The target was mitochondrial monothiol glutaredoxin-5.

Target sequence: MSFLRATSQTLRSSGATGALRQCALQRPVQFHTSATRLALSNDARQKIQKAVESNPLVVFMKGTPEMPMCGFSRTVIQILDVQGVDRKNVKTYNCLDDQELREGIKEFSSWPTIPQVYVQGEFTGGCDIMLSMHQSGELEKLLQDAKVLGPDPATHAA

Starting minibinder: QDLLDKFFEVLYQIENEEDKRLIARLFSPEVKRRMREQIKGKSEEETRQYLLNFFKNFIDDHDSPELKEIYEKLKEVLQ

Predicted complex (target, then binder):
Amino acid sequence: MSFLRATSQTLRSSGATGALRQCALQRPVQFHTSATRLALSNDARQKIQKAVESNPLVVFMKGTPEMPMCGFSRTVIQILDVQGVDRKNVKTYNCLDDQELREGIKEFSSWPTIPQVYVQGEFTGGCDIMLSMHQSGELEKLLQDAKVLGPDPATHAA
Amino acid sequence: QDLLDKFFEVLYQIENEEDKRLIARLFSPEVKRRMREQIKGKSEEETRQYLLNFFKNFIDDHDSPELKEIYEKLKEVLQ
Repeated sequence: MSFLRATSQTLRSSGATGALRQCALQRPVQFHTSATRLALSNDARQKIQKAVESNPLVVFMKGTPEMPMCGFSRTVIQILDVQGVDRKNVKTYNCLDDQELREGIKEFSSWPTIPQVYVQGEFTGGCDIMLSMHQSGELEKLLQDAKVLGPDPATHAA
Repeated sequence: QDLLDKFFEVLYQIENEEDKRLIARLFSPEVKRRMREQIKGKSEEETRQYLLNFFKNFIDDHDSPELKEIYEKLKEVLQ
């Protein structure tokens, strides 16, 4: 379910104090860090980096393309649809399913809102930037270069 | 008067410590620079709408009574 669930399975509590049980402790809970946790772990950062590099078009959103859960996420999906993006070329992550991803993606991109769109591993923007690029024509070129639009124009015309 | 500067000045009025830390972390100087790039070339009305929509999107994800009050203040200050 969770994109970042595996990062919490790392044995971070294998510190040397006290009598440790032989059972693997996959206890991510630590005192003194709960209320003010800000840092994106290196493990979580690497997983997000791998995700945005593994697909030519990656969208972090609230909800899914068929059921967006906020108007900003819906708008991004609608823009991609209008541009003719083939849904099979889009990888989406529902940040409502993963609190660590929901917080982590903002740290990763240095951008405080969701949705976030990545093209060929690079952060393109959120809803407002996607709309501006759509209106200027820059988005169409970016998506063509990433090869995420529908069938090849030659194949389409044929 | 620079609307983006006014936007950040209102954010700095947040008193709740948790909200203050959240804003400091997520509305960094780098974010402000990126926002300035995004409003480049926009009219004042377009910039106002951009900033209000931006913060509304943020508080939809970070529910807090004081952040909602800040949103209402932004509607007044950015007019």

All structures and effects described here are a model's predictions, plausible but never measured.

The first round tried F58E, replacing a phenylalanine in the binder's fourth helix that rested on the target's Pro112. For this variant, binding probably deteriorated sharply. The model found no reliable way to place the binder, perhaps because a charged carboxylate made a poor partner for the nonpolar proline ring.

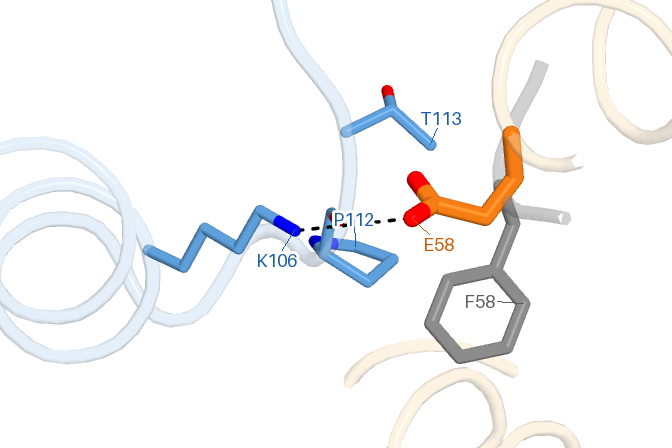
F58E near target Lys106, Pro112 and Thr113, with the old side chain gray, the new one orange and target residues blue. Only one of the repeated predictions is pictured each time, with dashes for its possible hydrogen bonds; a bond that most other predictions lack is treated as absent in the text.

Round two made R25Y/L26F in helix 2, where binder Arg25 formed a salt bridge with target Glu107 and binder Leu26 leaned on target Lys106. The pair presumably made the binder inferior to the parent sequence. No dependable complex emerged, and the effects of the two substitutions could not be separated.

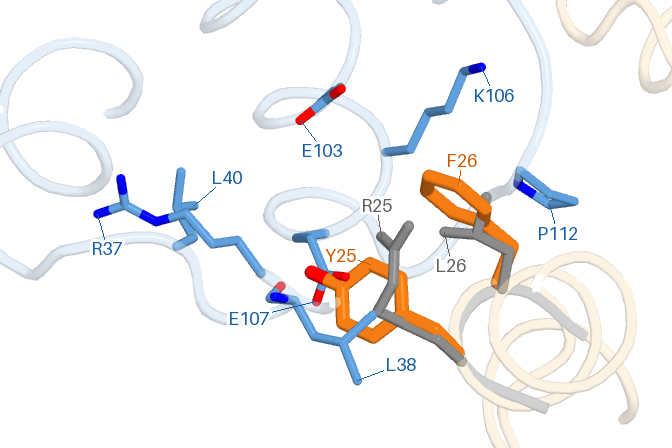
R25Y/L26F laid onto the earlier pose, near target Glu103, Lys106, Glu107 and Pro112.

In round three, R25Q changed only the arginine paired with target Glu107. It seemed to hurt predicted binding badly. The binder's placement became uncertain, suggesting that a neutral amide could not stand in for the positive charge.

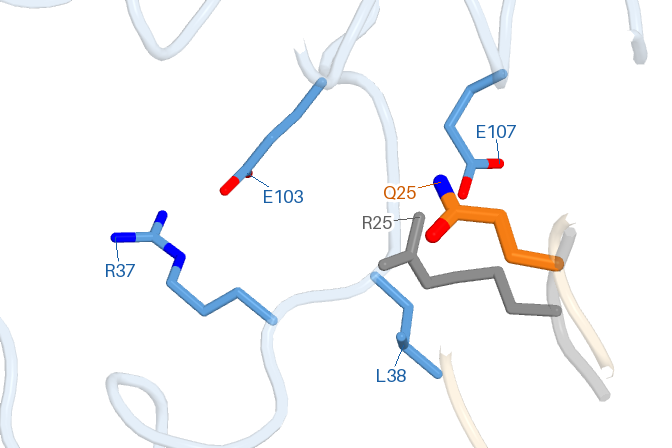
R25Q laid onto the earlier pose, near target Arg37, Leu38, Glu103 and Glu107.

Next came Y50R, at a helix 4 tyrosine lying against target Asp128. Binding probably persisted about unchanged, and the starting design remained the parent sequence. The arginine only grazed target Asp128, Ile129 and Ser132, while binder Glu30 and Arg34 picked up target Ser110 and Phe123, respectively. Gains and losses may have balanced.

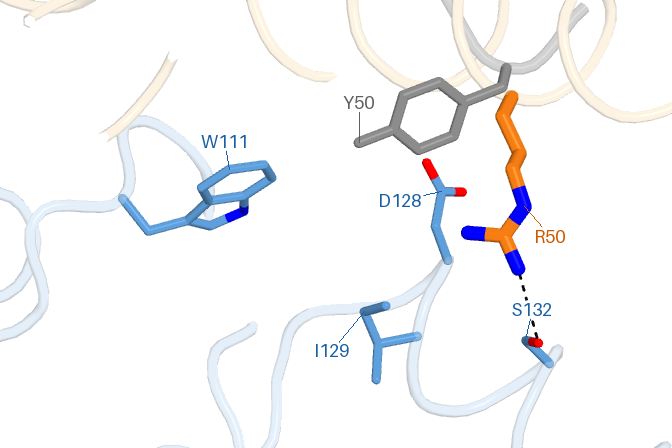
Y50R with target Trp111, Asp128, Ile129 and Ser132.

Round five tried L26F/Q38F, changing the leucine on target Lys106 and a helix 3 glutamine that touched target Trp111 and Ile129. The result was presumably a weaker binder than the parent sequence. Binder Phe26 met target Lys106 and Pro112, and binder Phe38 met target Asp128 and Ser132. Binder Phe27 lost its hold on that proline, possibly through crowding, though this round could not assign blame to either substitution.

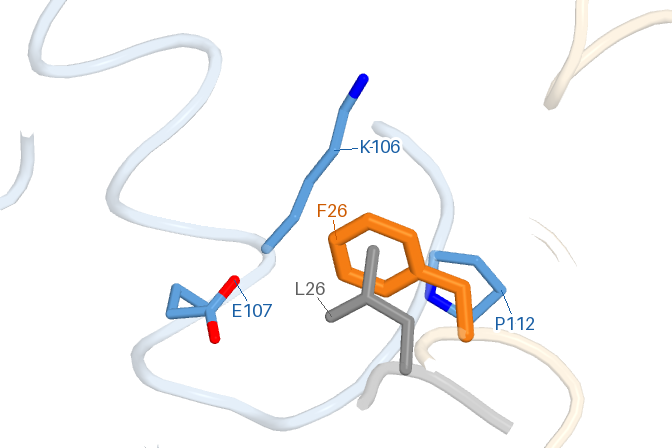
L26F with target Lys106, Glu107 and Pro112.

F54Y/N57L followed in helix 4. Binder Phe54 had covered target Trp111, Pro112 and Thr113, while binder Asn57 touched target Phe72 and Thr113 and hydrogen-bonded to the backbone of target Ile114. Binding probably fell steeply. The model could not settle on a complex. Leucine's side chain cannot make that hydrogen bond, and tyrosine adds a hydroxyl to accommodate, so either may have contributed.

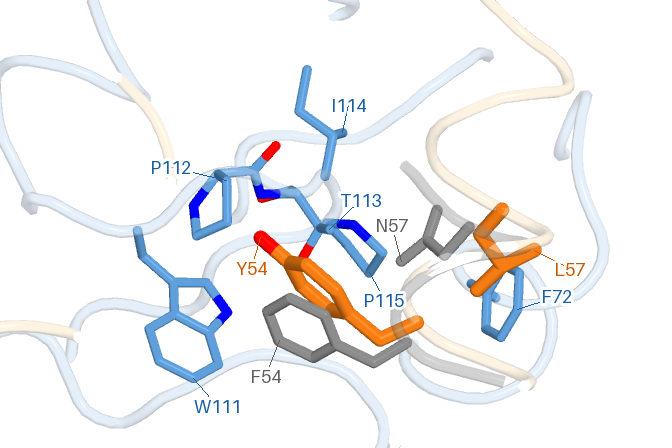
F54Y/N57L laid onto the earlier pose, near target Phe72, Trp111, Thr113 and Ile114.

Round seven made H62Y at a loop histidine that hydrogen-bonded to target Lys106. This seemed to help predicted binding greatly, and the variant became the parent sequence. The tyrosine kept that bond, added one to target Glu103 and also lay against that glutamate. Its longer reach and polar tip likely let it serve both partners.

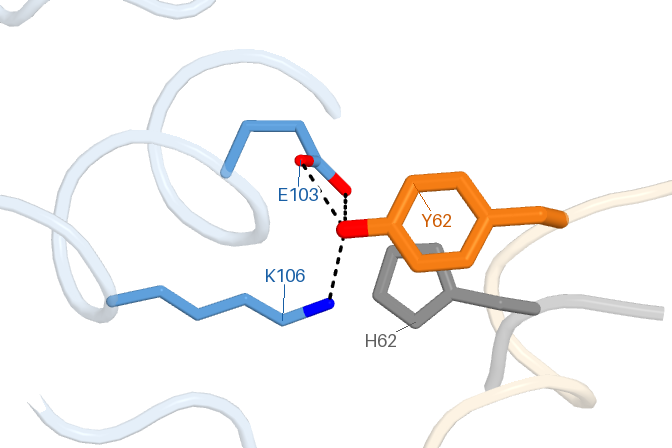
H62Y with target Glu103 and Lys106.

On that background, S28N replaced a binder loop serine with no lasting target contact. Binding probably deteriorated. The asparagine brushed target Ser110 and binder Leu26 gained target Pro112, neither of which explained the decline.

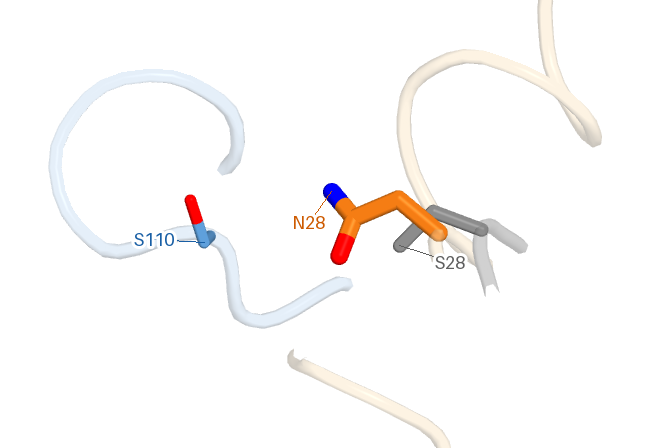
S28N beside target Ser110.

Round nine tried A24G at a helix 2 alanine that also lacked a steady target partner. It presumably left the binder far inferior to the parent sequence. Glycine made no stable contact either, but the binder shifted and its Met35 came off target Trp111. Glycine's flexibility may have loosened the helix.

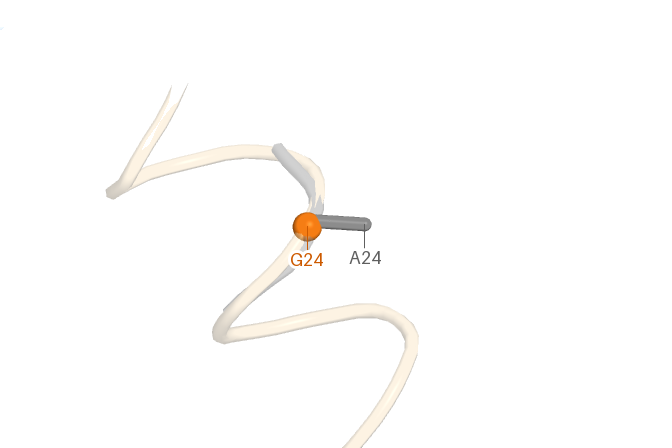
A24G, with the old binder laid onto the new pose and no target residue near enough to draw.

R34Y then replaced a helix 3 arginine that lay on target Trp111 and hydrogen-bonded to the backbone of target Ser109. It appeared very harmful to predicted binding. No trustworthy arrangement was found, perhaps because a rigid ring could not copy arginine's combination of flexible packing and hydrogen bonding.

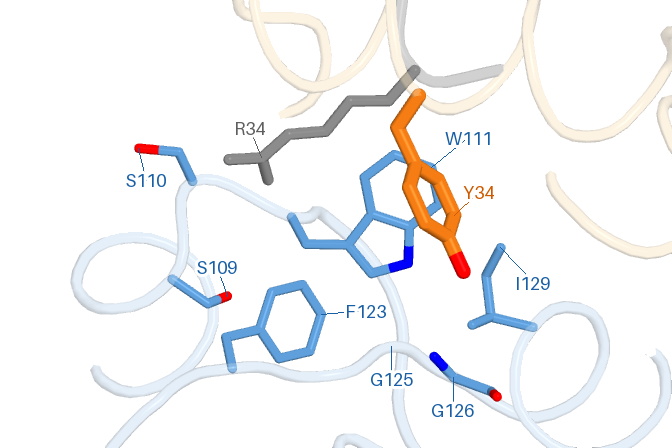
R34Y laid onto the earlier pose, near target Ser109, Ser110, Trp111 and Phe123.

Round eleven made F54L at the helix 4 ring spanning target Trp111, Pro112 and Thr113. Binding probably improved, and the substitution joined H62Y in the parent sequence. Leucine retained only the tryptophan contact, so the contacts alone did not explain the gain. A smaller hydrophobic group may simply have fitted more comfortably.

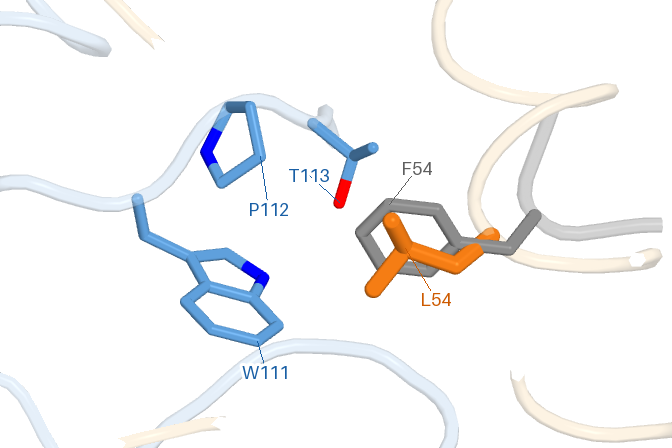
F54L with target Trp111, Pro112 and Thr113.

R25Q returned in round twelve, when the arginine both paired with target Glu107 and hydrogen-bonded to the backbone of target Arg37. It presumably made the binder much weaker than the parent sequence. Glutamine lost both interactions and touched target Leu38 as the binder moved, again pointing to a role for arginine's charge and reach.

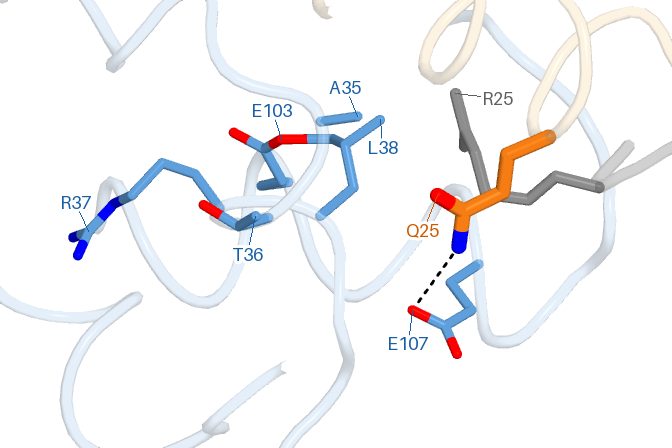
R25Q with target Arg37, Leu38, Glu103 and Glu107.

Round thirteen revisited S28N, with the loop serine still free of steady target contacts. It seemed not to matter for predicted binding and was not kept. The asparagine skimmed target Ser110 and binder Leu54 gained target Thr113. Perhaps offsetting this, binder Arg34 lost a hydrogen bond to the backbone of target Ser110, and binder Asp61 stopped packing against target Arg102.

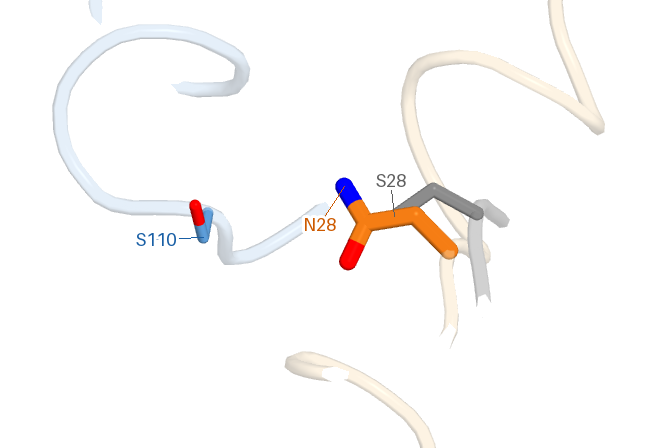
S28N next to target Ser110.

L26F was then tried alone, at the helix 2 leucine resting on target Lys106. Binding probably deteriorated severely. The ring contacted target Glu103 and Lys106, and binder Leu54 reached target Thr113, but the binder sat differently. As in both earlier pairs containing L26F, the ring may have been too bulky.

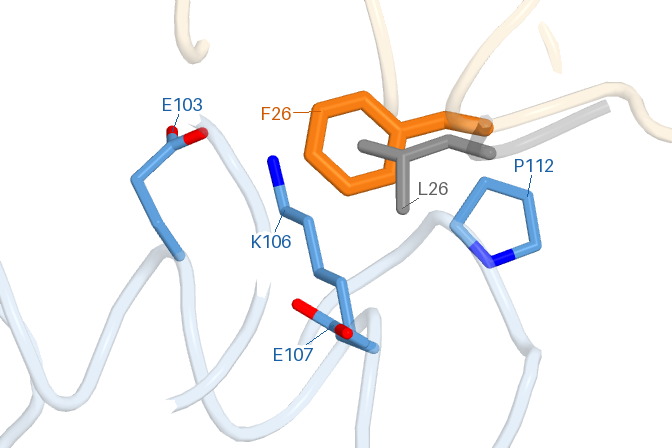
L26F with target Glu103, Lys106, Glu107 and Pro112.

Round fifteen made S64I at a binder loop serine with no regular target partner. This presumably produced a far poorer binder than the parent sequence. Isoleucine found no partner either, yet the binding position changed. The contacts offered no explanation, although a branched side chain might have reshaped the loop.

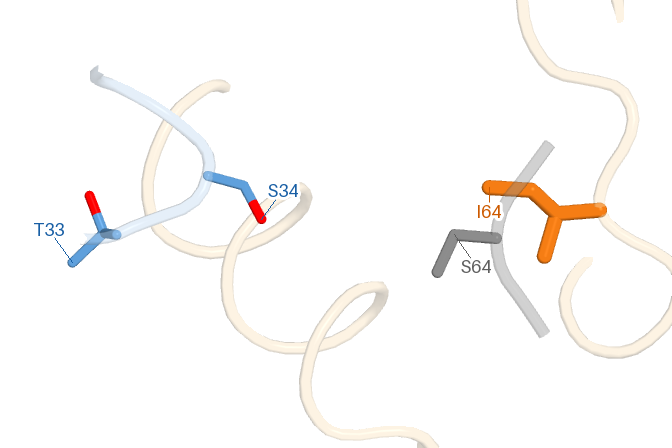
S64I near target Thr33 and Ser34.

F27E came next, at the binder loop phenylalanine lying on target Pro112. It seemed to damage predicted binding heavily. Glutamate held no steady contact, and the binder shifted. Its Leu26 left target Lys106, its Arg25 approached that like-charged lysine, and its Arg34 lost the bond to target Ser110. The ring had likely served as a hydrophobic anchor.

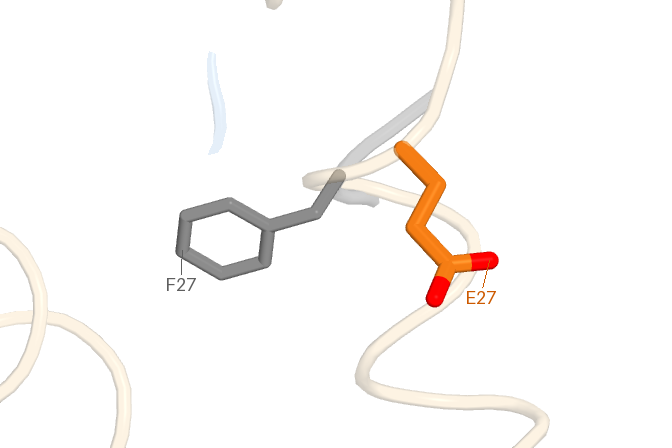
F27E, with the old binder laid onto the new pose and no target residue within drawing range.

Round seventeen tried S28N/Q38F, combining the unengaged loop position with the helix 3 glutamine on target Trp111 and Ile129. Binding probably improved, and both substitutions entered the parent sequence. The binder repositioned, its Asp61 lost packing against target Arg102, and its Asn28 made no lasting contact. The new phenylalanine spread across target Asp128, Ile129 and Ser132. Since S28N alone had looked neutral on the same parent, the ring's broad contact with this target helix was the likelier source of the gain.

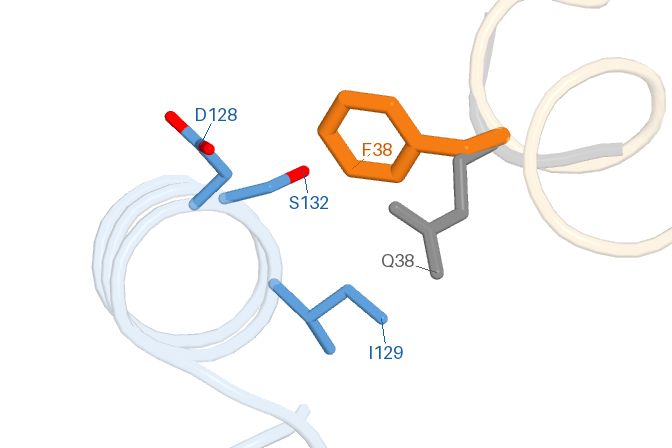
Q38F near target Asp128, Ile129 and Ser132, with the old binder laid onto the new pose.

In round eighteen, L54E replaced the helix 4 leucine, which now touched target Trp111 and Thr113. It presumably made the binder inferior to the parent sequence. Glutamate stayed on the tryptophan and hydrogen-bonded to the threonine, but sat close to target Asp128. Repulsion between the two acids may have outweighed the new bond.

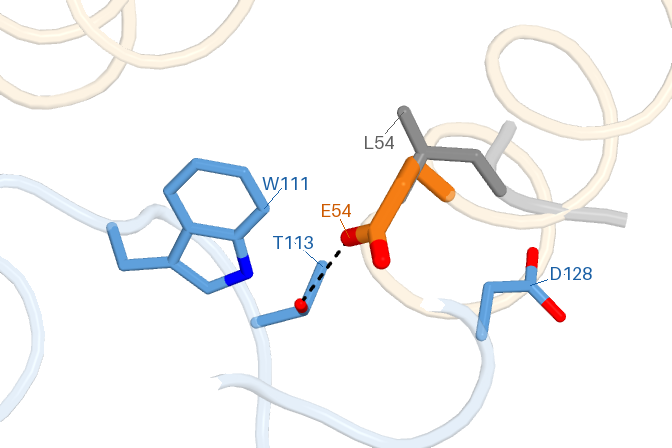
L54E with target Trp111, Thr113 and Asp128.

Round nineteen made D60P at a helix 4 aspartate in glancing contact with target Lys62, Phe72 and Arg102. It seemed to hurt predicted binding greatly. The model gave no convincing complex, plausibly because proline, lacking a backbone amide hydrogen, disrupted the helix.

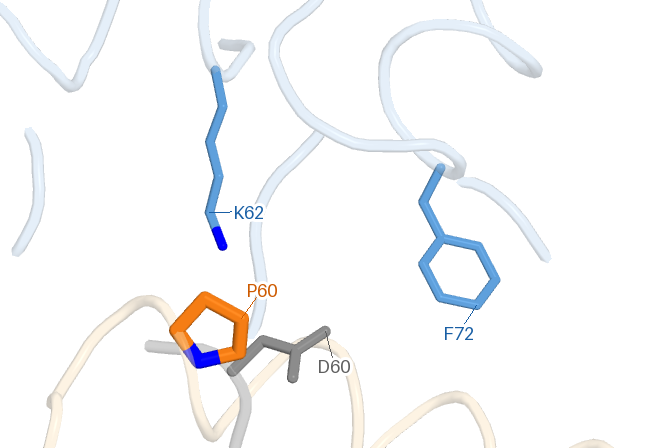
D60P near target Lys62 and Phe72.

The best design overall carried S28N/Q38F/F54L/H62Y. It had a confidently modelled interface and was predicted to bind far better than the starting minibinder.

Final sequence: QDLLDKFFEVLYQIENEEDKRLIARLFNPEVKRRMREFIKGKSEEETRQYLLNLFKNFIDDYDSPELKEIYEKLKEVLQ

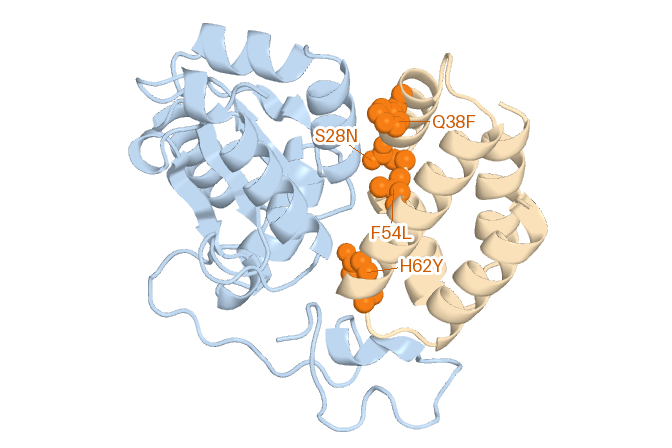
The whole final complex, with the target pale blue, the binder pale orange and side chains that differ from the start as orange spheres.

For this target, the predictions favor a largely hydrophobic cover over its Trp111, Pro112 and Thr113 loop, supplied by binder Phe27, Val31, Met35, Leu54 and Phe58. At binder position 54, leucine is preferred to phenylalanine or glutamate. Nearby, aromatic rings at binder positions 38 and 50 lie against the target helix around Asp128, although position 50 also tolerates arginine.

Around that core, the predictions favor well-placed polar groups. Binder Arg34 and Asn57 hydrogen-bond to the target's backbone, binder Asp61 forms salt bridges with target Lys62, Arg102 and Lys106, and binder Tyr62 links target Glu103 and Lys106. Binder Arg25 also looks worth keeping, despite having no steady contact in the final model. The changes to avoid in the binder are acids at positions 27, 54 and 58, aromatic rings at 26 and 34, isoleucine at 64, and glycine or proline at helical positions such as 24 and 60.